# Substitutions in a minibinder against NADH-quinone oxidoreductase

The target is NADH-quinone oxidoreductase from an unclassified member of candidate division Zixibacteria.

Target sequence, possibly a single domain: MTSEEIKKIVTEKFPDKLKEAKILGFEPSFIVEKGTVLEVCRFVKESKELSFDLLSCMSGADYPDRFEMVYLLFSFSRKHKMSLKVQLPKDNPEVESATAVWKGADWYEREIAELLGIKFKNHPDLRPLLLPEDWNEGYPLRKDWTGKDFIKMPDVK

Starting binder: MKKIFSIKDDGYRLELYSLGKFYIARLYDPEGNTVFSKHVSPDKAREIIKNQNFDFFLSLLYR

Computed backbone of the complex, before any changes:
């Protein structure tokens, strides 16, 4: 299915809920309100025409005034792509976990939470994946982060 | 975090950082916003540095 065909289906299903966006190599792209994102995710996965059965990648982006979640979606059967963005406030960056739709979201969300500080509601086990358990130097993926490489523990540790 | 690799294409910039045993990648748009960032495995980081290619770097990031 072409980008224009996918765009038509998605925008007709969610009138007034989407804004066009651009992600290099993953078009069509839409900005979706955080309260609607899970519903959009379910629709694009479960639609037989769209069949977005793979969450190819998730990432966070750190803008001066907001965070954004980025969802890169792929359909194995249809061989087509799309992407979603969700804008989040900096003072309480929280969004519903996509693990309800794609189980593959689990590790992406753990990584994003520990590295960027975005919270994922209803994630089954939102615990650290990459950073040391005693990490106290903030969120390394944030643009304003000024921490060093991992500090080696004293020799006895 | 230590920047260990940078490559530009068409106004976009991809950068790779080391953070202890981990690597972090960032994609910057032409306006300088960080629009994509994630952890990168050591094997992927090695291939990124070896290939010196924007599209290769981007494709590994999107997986």
């Amino acid at each position: 299915m072409t980008s224009e065909e996918i765009k038509k289906i998605v925008t007709e299903k969610f009138p007034d809920k989407l804004k066009e966006a651009k992600i290099l190599g993953f078009e069509p792209s839409f900005i979706v309100e955080k309260g609607t994102v899970l519903e959009v995710c379910r629709f694009v996965k479960e639609s037989k025409e769209l069949s977005f059965d793979l969450l190819s990648c998730m990432s966070g982006a750190d803008y001066p005034d907001r965070f954004e979640m980025v969802y890169l979606l792929f359909s194995f059967s249809r061989k087509h792509k799309m992407s979603l963005k969700v804008q989040l406030p900096k003072d309480n960056p929280e969004v519903e976990s996509a693990t309800a739709v794609w189980k593959g979201a689990d590790w992406y969300e753990r990584e994003i939470a520990e590295l960027l500080g975005i919270k994922f509601k209803n994630h089954p086990d939102l615990r650290p994946l990459l950073l040391p358990e005693d990490w106290n130097e903030g969120y390394p993926l944030r643009k304003d982060w000024t921490g060093k490489d991992f500090i080696k523990m004293p020799d006895v540790k | 975090m230590k920047k260990i690799f940078s490559i530009k294409d068409d106004g976009y910039r991809l950068e790779l950082y080391s953070l202890g045993k981990f690597y972090i990648a960032r994609l910057y748009d032409p306006e300088g916003n960080t629009v994509f960032s994630k952890h990168v495995s050591p094997d992927k980081a090695r291939e990124i540095i070896k290939n010196q290619n924007f599209d290769f770097f981007l494709s590994l990031l999107y997986r």

All structures and outcomes here are computed predictions, untested by experiment.

## Step 1: T34→I/R63→Q

The binder's T34, on its fourth strand, brushes target A61, D62, Y63 and K143. Its terminal R63 grazes target S56 and Y108.

This variant's engagement with the target likely intensifies, and it becomes the running best. I34 packs against target K143 and forms a backbone-to-backbone hydrogen bond with target D62, while Q63 stays peripheral. Isoleucine suits strands and may settle against the lysine's hydrocarbon stem, though neither substitution is tested alone.

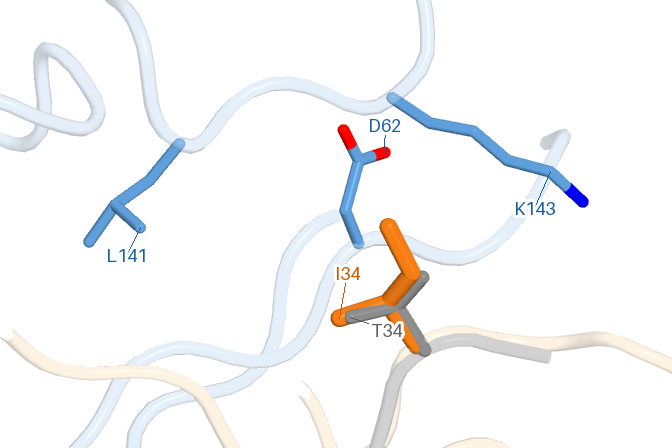
T34→I, with the old side chain gray, the new one orange, and target D62, L141 and K143 blue. Dashes in these pictures mark polar contacts in a single prediction; the discussion ignores those that don't recur across predictions.

## Step 2: G32→D

Binder G32 hydrogen-bonds to target K143 through its backbone.

With G32→D, the interface is predicted to bind better, and the substitution is kept. D32 preserves that bond and adds a salt bridge to the same lysine, while binder L19 and F22 gain contact with target F150. Pairing opposite charges at an existing contact is the likely benefit.

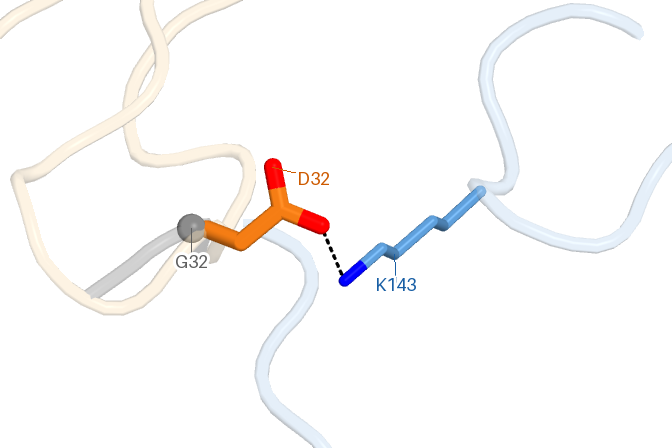
G32→D beside target K143.

## Step 3: I24→M/D29→V

On the binder's third strand, I24 rests on target L141, and D29 skims target Y63.

Predicted binding deteriorates sharply after these substitutions, so the running best stands. No reliable bound arrangement emerges. Flexible methionine may fit less well than isoleucine, or losing aspartate may disturb the binder's fold, but there are no contacts to settle the question.

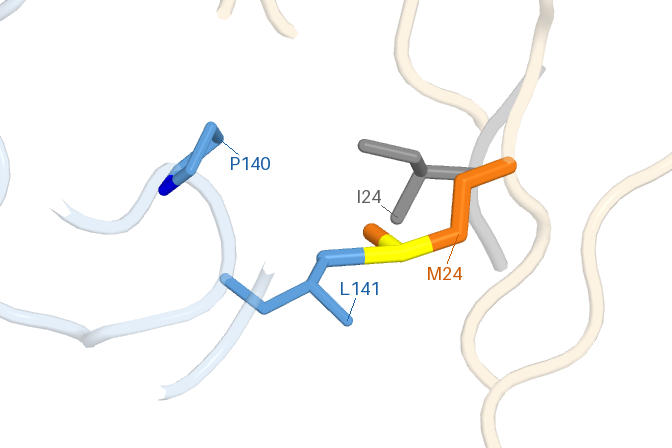
I24→M with target P140 and L141.

## Step 4: I24→L/S37→A

Binder I24 and S37 both lie against target L141. S37 also hydrogen-bonds to the backbone of target G60 and, through its own backbone, to target S59.

This is probably a better binder, and both substitutions carry forward. Binder L24 reaches target L115 as well as L141. A37 gives up the hydroxyl's bond but keeps the other contacts, and binder R26 now also leans on target L141. Together, the changes may give this nonpolar patch a better-fitting cover.

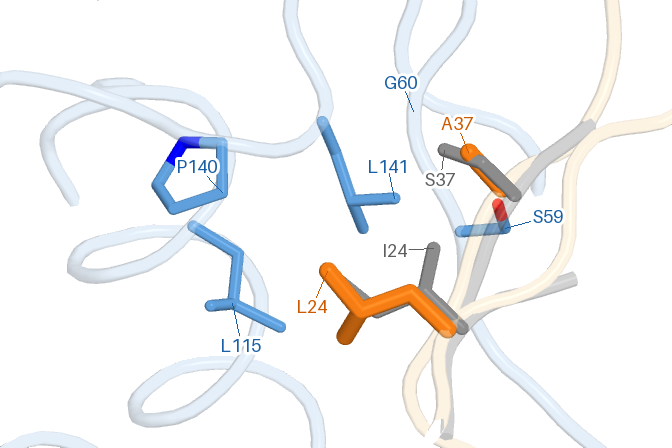
I24→L and S37→A among target S59, G60, L115 and L141.

## Step 5: L58→I/Q63→T

L58, in the binder's second helix, packs against target L24. Binder Q63 lightly touches target S56, C57 and Y108.

Binding-wise, the variant is predicted to be impaired, and it is dropped. I58 moves to target G25 and F26, and T63 has no lasting contact. Despite gains elsewhere, including a salt bridge from binder K38 to target E111, binder Y62 loses its hydrogen bonds to target L24 and S56. The helix may be seated less favorably.

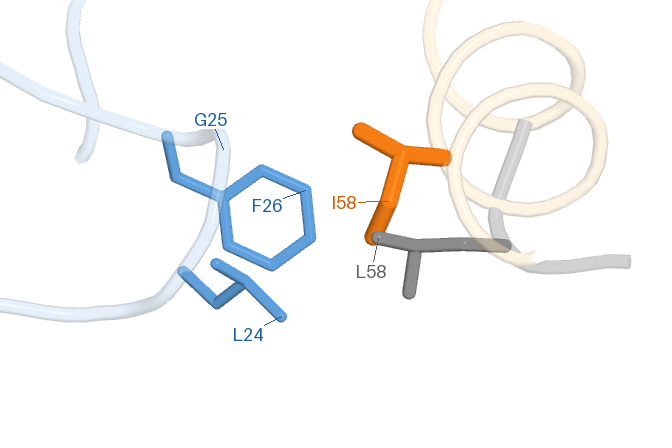
L58→I near target L24, G25 and F26.

## Step 6: A25→E/V35→M

Binder A25 only grazes target L141, while V35 sits against target Y63.

Engagement with the target likely fades steeply, leaving the running best unchanged. E25 remains marginal, and M35 makes only glancing contacts. Binder Y12 and F54 lose their packing with target L24, and Y62 its hydrogen bond there. An awkwardly placed charge or the loss of a strand-favoring valine could be distorting the binder.

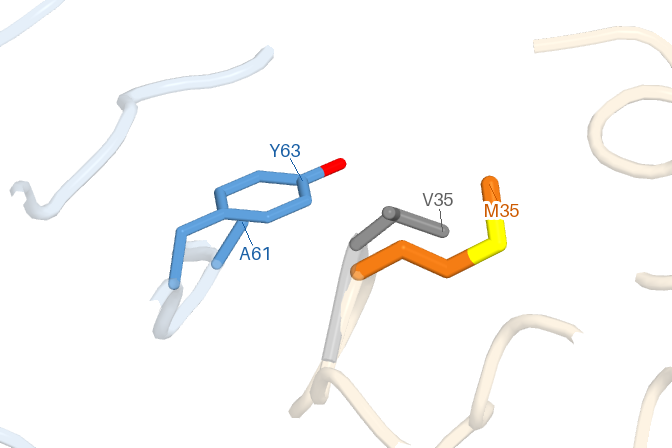
V35→M with target A61 and Y63.

## Step 7: M1→T/K38→F

Binder M1 lies on target W145, and K38 on target C57.

The modelled interface binds much worse, and neither substitution is kept. T1 still meets W145, but F38 leaves C57 and merely brushes target S59, E111 and L141. Some contacts appear elsewhere, while binder L58 and Y62 loosen their hold on target L24. A rigid ring may not fit where the slender lysine does.

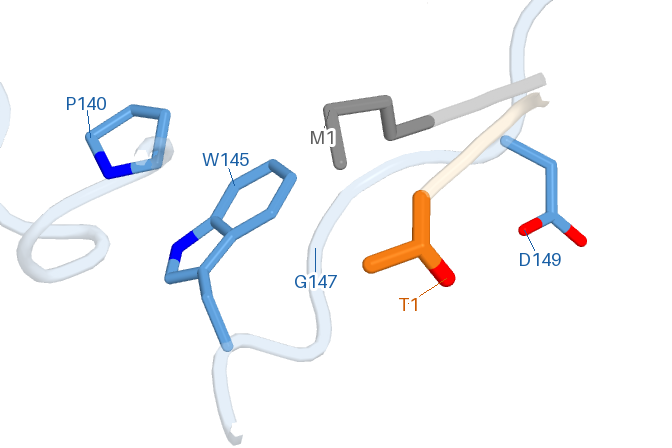
M1→T near target P140, W145, G147 and D149.

## Step 8: F36→S/H39→R

Binder F36 nestles among target C57, S59, V70 and L72. Binder H39 contacts target E111 and L130, with a backbone hydrogen bond to E111.

Computed binding deteriorates greatly, and the pair is discarded. The binder cannot be placed on the target with confidence. Serine probably leaves the phenylalanine's largely nonpolar site empty, although the long, charged arginine may contribute too.

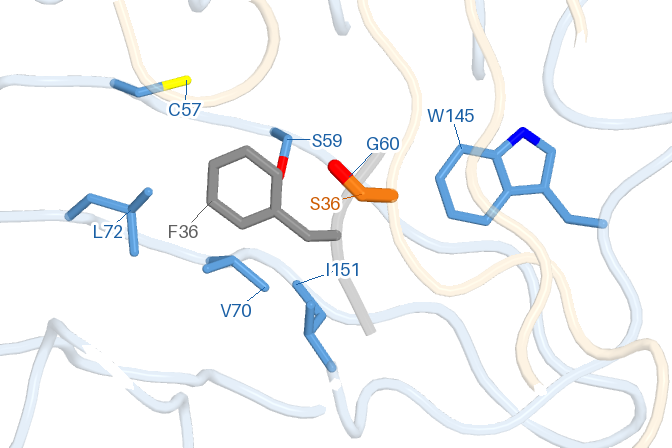
F36→S among target C57, S59, V70 and L72.

## Step 9: L19→N/H39→I

Binder L19 packs against target P140, W145 and F150, while H39 bridges target E111 and L130.

This is probably a far worse binder, so the running best stays. N19 only skims the aromatic rings. I39 turns to target L115 and L141, losing the bond to E111, and binder M1 and R26 also shed contacts. A polar amide seems ill suited to the aromatic patch, but either substitution could be responsible.

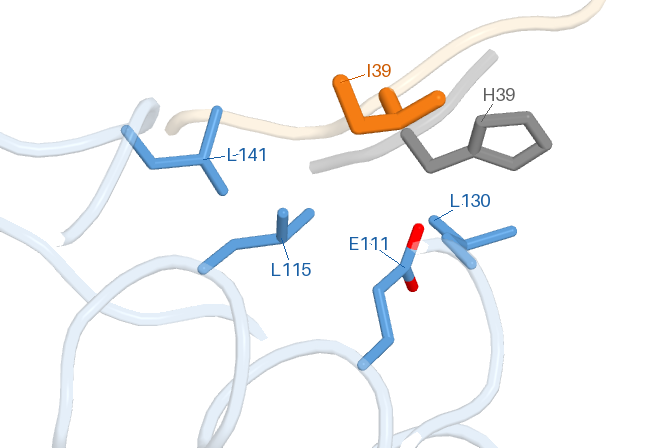
H39→I with target E111, L115, L130 and L141.

## Step 10: G20→V/I34→W

G20, in a binder loop, just reaches target F150. Binder I34 rests on target K143 and pairs with the backbone of target D62.

In binding terms, the variant is expected to be severely impaired, and it is set aside. There is no trustworthy complex to inspect. Valine may strain a loop that needs glycine's flexibility, or tryptophan may crowd the paired backbones.

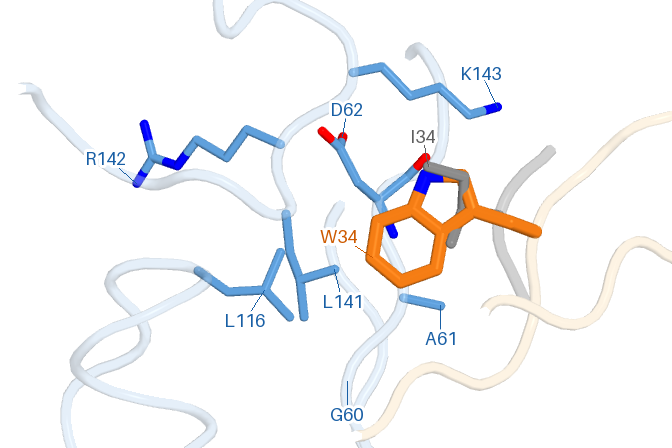
I34→W near target A61, D62, R142 and K143.

## Step 11: L19→V/L24→M

Binder L19 spans target P140, W145 and F150, and binder L24 covers target L115 and L141.

The variant's engagement likely fades, and it is not retained. V19 keeps only W145. M24 trades target L115 for P140, and binder R26 stops packing against target L141. Valine appears too short for its patch. Methionine at 24 again accompanies a decline, though again with a second substitution.

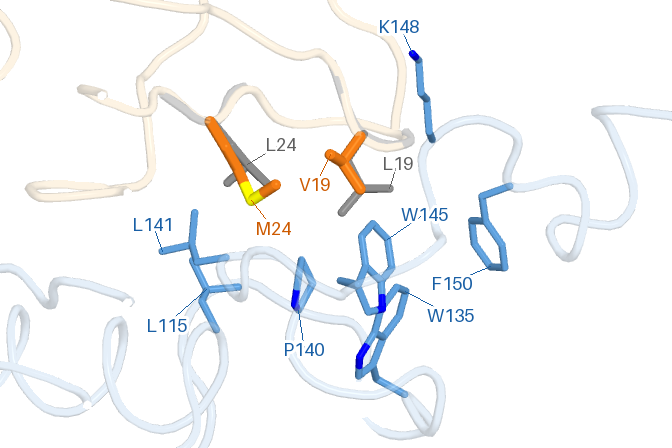
L19→V and L24→M with target L115, P140, L141, W145 and F150.

## Step 12: R26→Y/N33→L

Binder R26 hydrogen-bonds to the backbone of target P140, L141 and R142 and lies along L141. Binder N33 touches target Y63.

This interface is predicted to bind far worse, so the running best holds. No dependable placement is found. Tyrosine cannot reproduce arginine's fan of hydrogen-bond donors, which is a plausible cause, although the effect of N33→L is not separated.

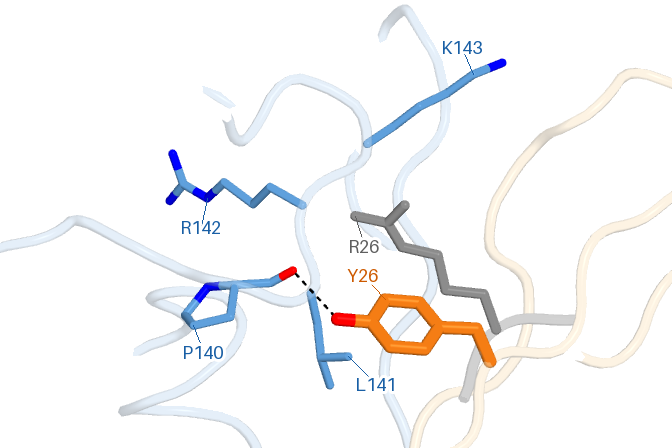
R26→Y beside target P140, L141, R142 and K143.

## Step 13: S18→L/L19→V

Binder S18 has no stable contact with the target, whereas L19 meets target P140, W145 and F150.

Predicted binding deteriorates, and both substitutions are left behind. L18 finds no partner, and V19 again retains only W145. The same loss in step 11 strengthens the inference that position 19 benefits from leucine's reach.

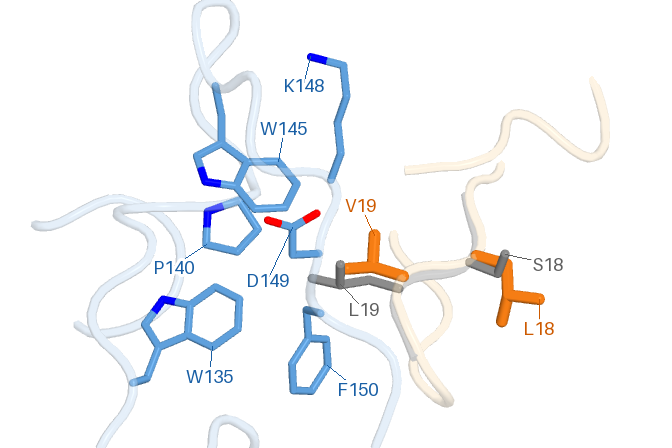
S18→L and L19→V near target P140, W145 and F150.

## Step 14: S18→K/F22→L

Binder S18 makes no lasting target contact, and F22 leans on target L130.

The result is probably a better binder, and it becomes the running best. L22 packs against both L130 and L131 of the target, while K18 stays unengaged. Leucine may fit between these leucines better than a flat ring does, though an indirect effect of the lysine cannot be excluded.

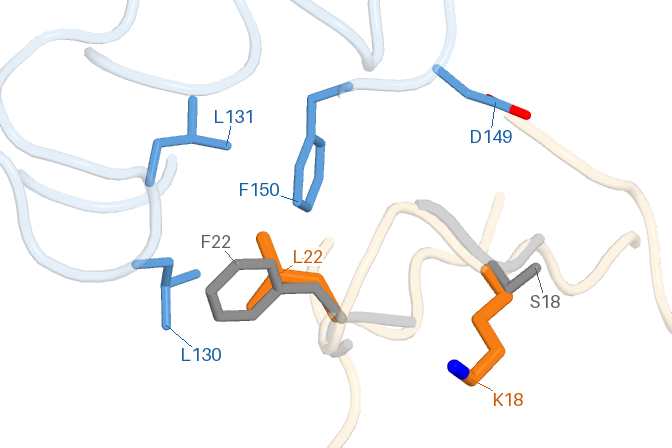
S18→K and F22→L with target L130, L131, D149 and F150.

## Step 15: L24→N/A37→G

Binder L24 and A37 both cover target L141, and A37's backbone bonds to target S59 and G60.

As for binding, the modelled variant is heavily impaired, and it is rejected. The binder shifts on the target. N24 hydrogen-bonds to target E111, G37 keeps only the S59 bond, and binder R26 exchanges its bonds to target P140 and L141 for one to G60. Stripping nonpolar cover from L141 probably removes an anchor.

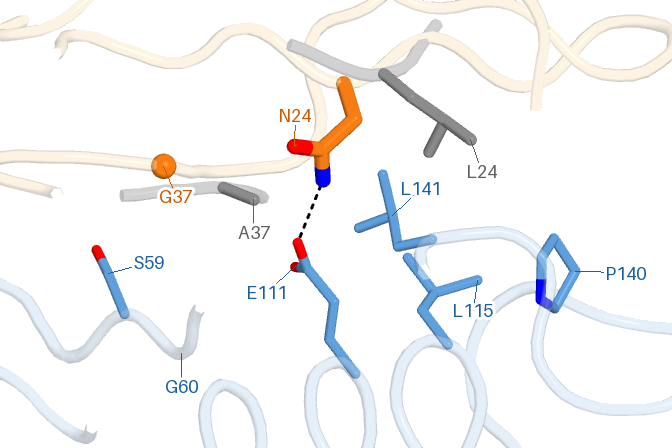
L24→N and A37→G among target S59, G60, E111 and L141.

## Step 16: I34→A/L58→F

Binder I34 lies against target K143, and L58 against target L24.

Engagement likely weakens greatly, and the running best is unchanged. A34 keeps the backbone bond to target D62 but loses K143, and F58 makes no steady contact. Binder Y12 and F54 also leave target L24. New contacts from binder Y28 and K38 do not compensate. Alanine may be too small for its site, or phenylalanine too bulky for its own.

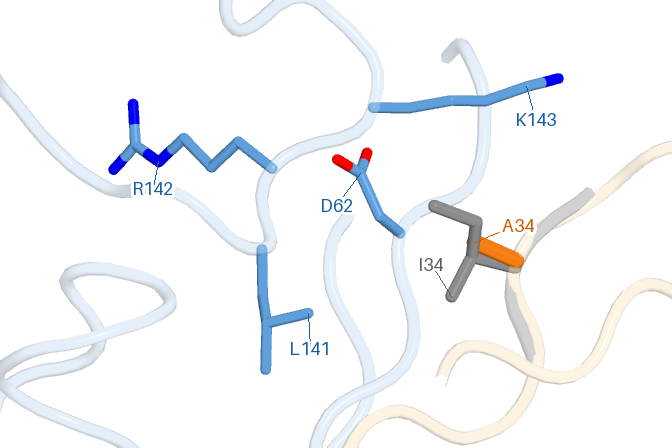
I34→A with target D62, L141, R142 and K143.

## Step 17: N33→K/A37→S

Binder N33 rests on target Y63. Binder A37 touches target L141 and bonds through its backbone to target S59 and G60.

The interface is computed to bind much worse, and the variant is dropped. K33 still meets Y63, and S37 even adds a hydrogen bond to G60, so the local contacts do not explain the result. Losses elsewhere may matter: binder M1 leaves target W145, R26 loses its hydrogen bond to target P140, and D32 its backbone bond to target K143.

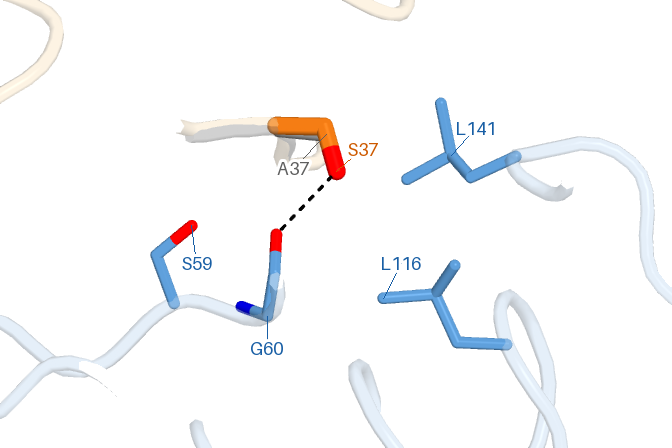
A37→S near target S59, G60, L116 and L141.

## The final design: S18→K/F22→L/I24→L/G32→D/T34→I/S37→A/R63→Q

The overall best is the design from step 14, which is predicted to bind far better than the starting binder.

Final sequence: MKKIFSIKDDGYRLELYKLGKLYLARLYDPEDNIVFAKHVSPDKAREIIKNQNFDFFLSLLYQ

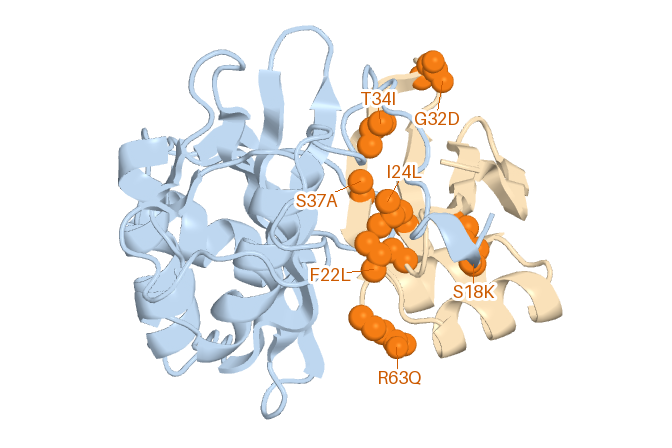
The final complex, with the target pale blue, the binder pale orange, and side chains that differ from the start as orange spheres.

## What this target wants from a binder

The predictions favor a binder strand, residues 32 to 39, whose backbone hydrogen-bonds to target S59, G60, D62, E111 and K143. Along it, they favor an acidic residue at 32 and isoleucine at 34 against target K143, and a large nonpolar ring at 36 against target V70 and L72. Binder V35, K38 and H39 are retained.

Around target L141, the preferred binder residues are leucine at 24, alanine at 37 and an arginine at 26 that bonds to the target's backbone. Leucines at 19 and 22 suit the nonpolar target loops around P140 and L130. On the helix, binder F54, L58 and Y62 gather around target L24.

The predictions disfavor polar replacements at binder positions 19, 24 and 36, shorter side chains at 19 and 34, and new aromatic rings at 26, 34, 38 and 58. Only G32→D is tested alone, so the other preferences are inferred from paired substitutions and contacts. An added hydrogen bond or salt bridge appears most useful when the existing contacts survive alongside it.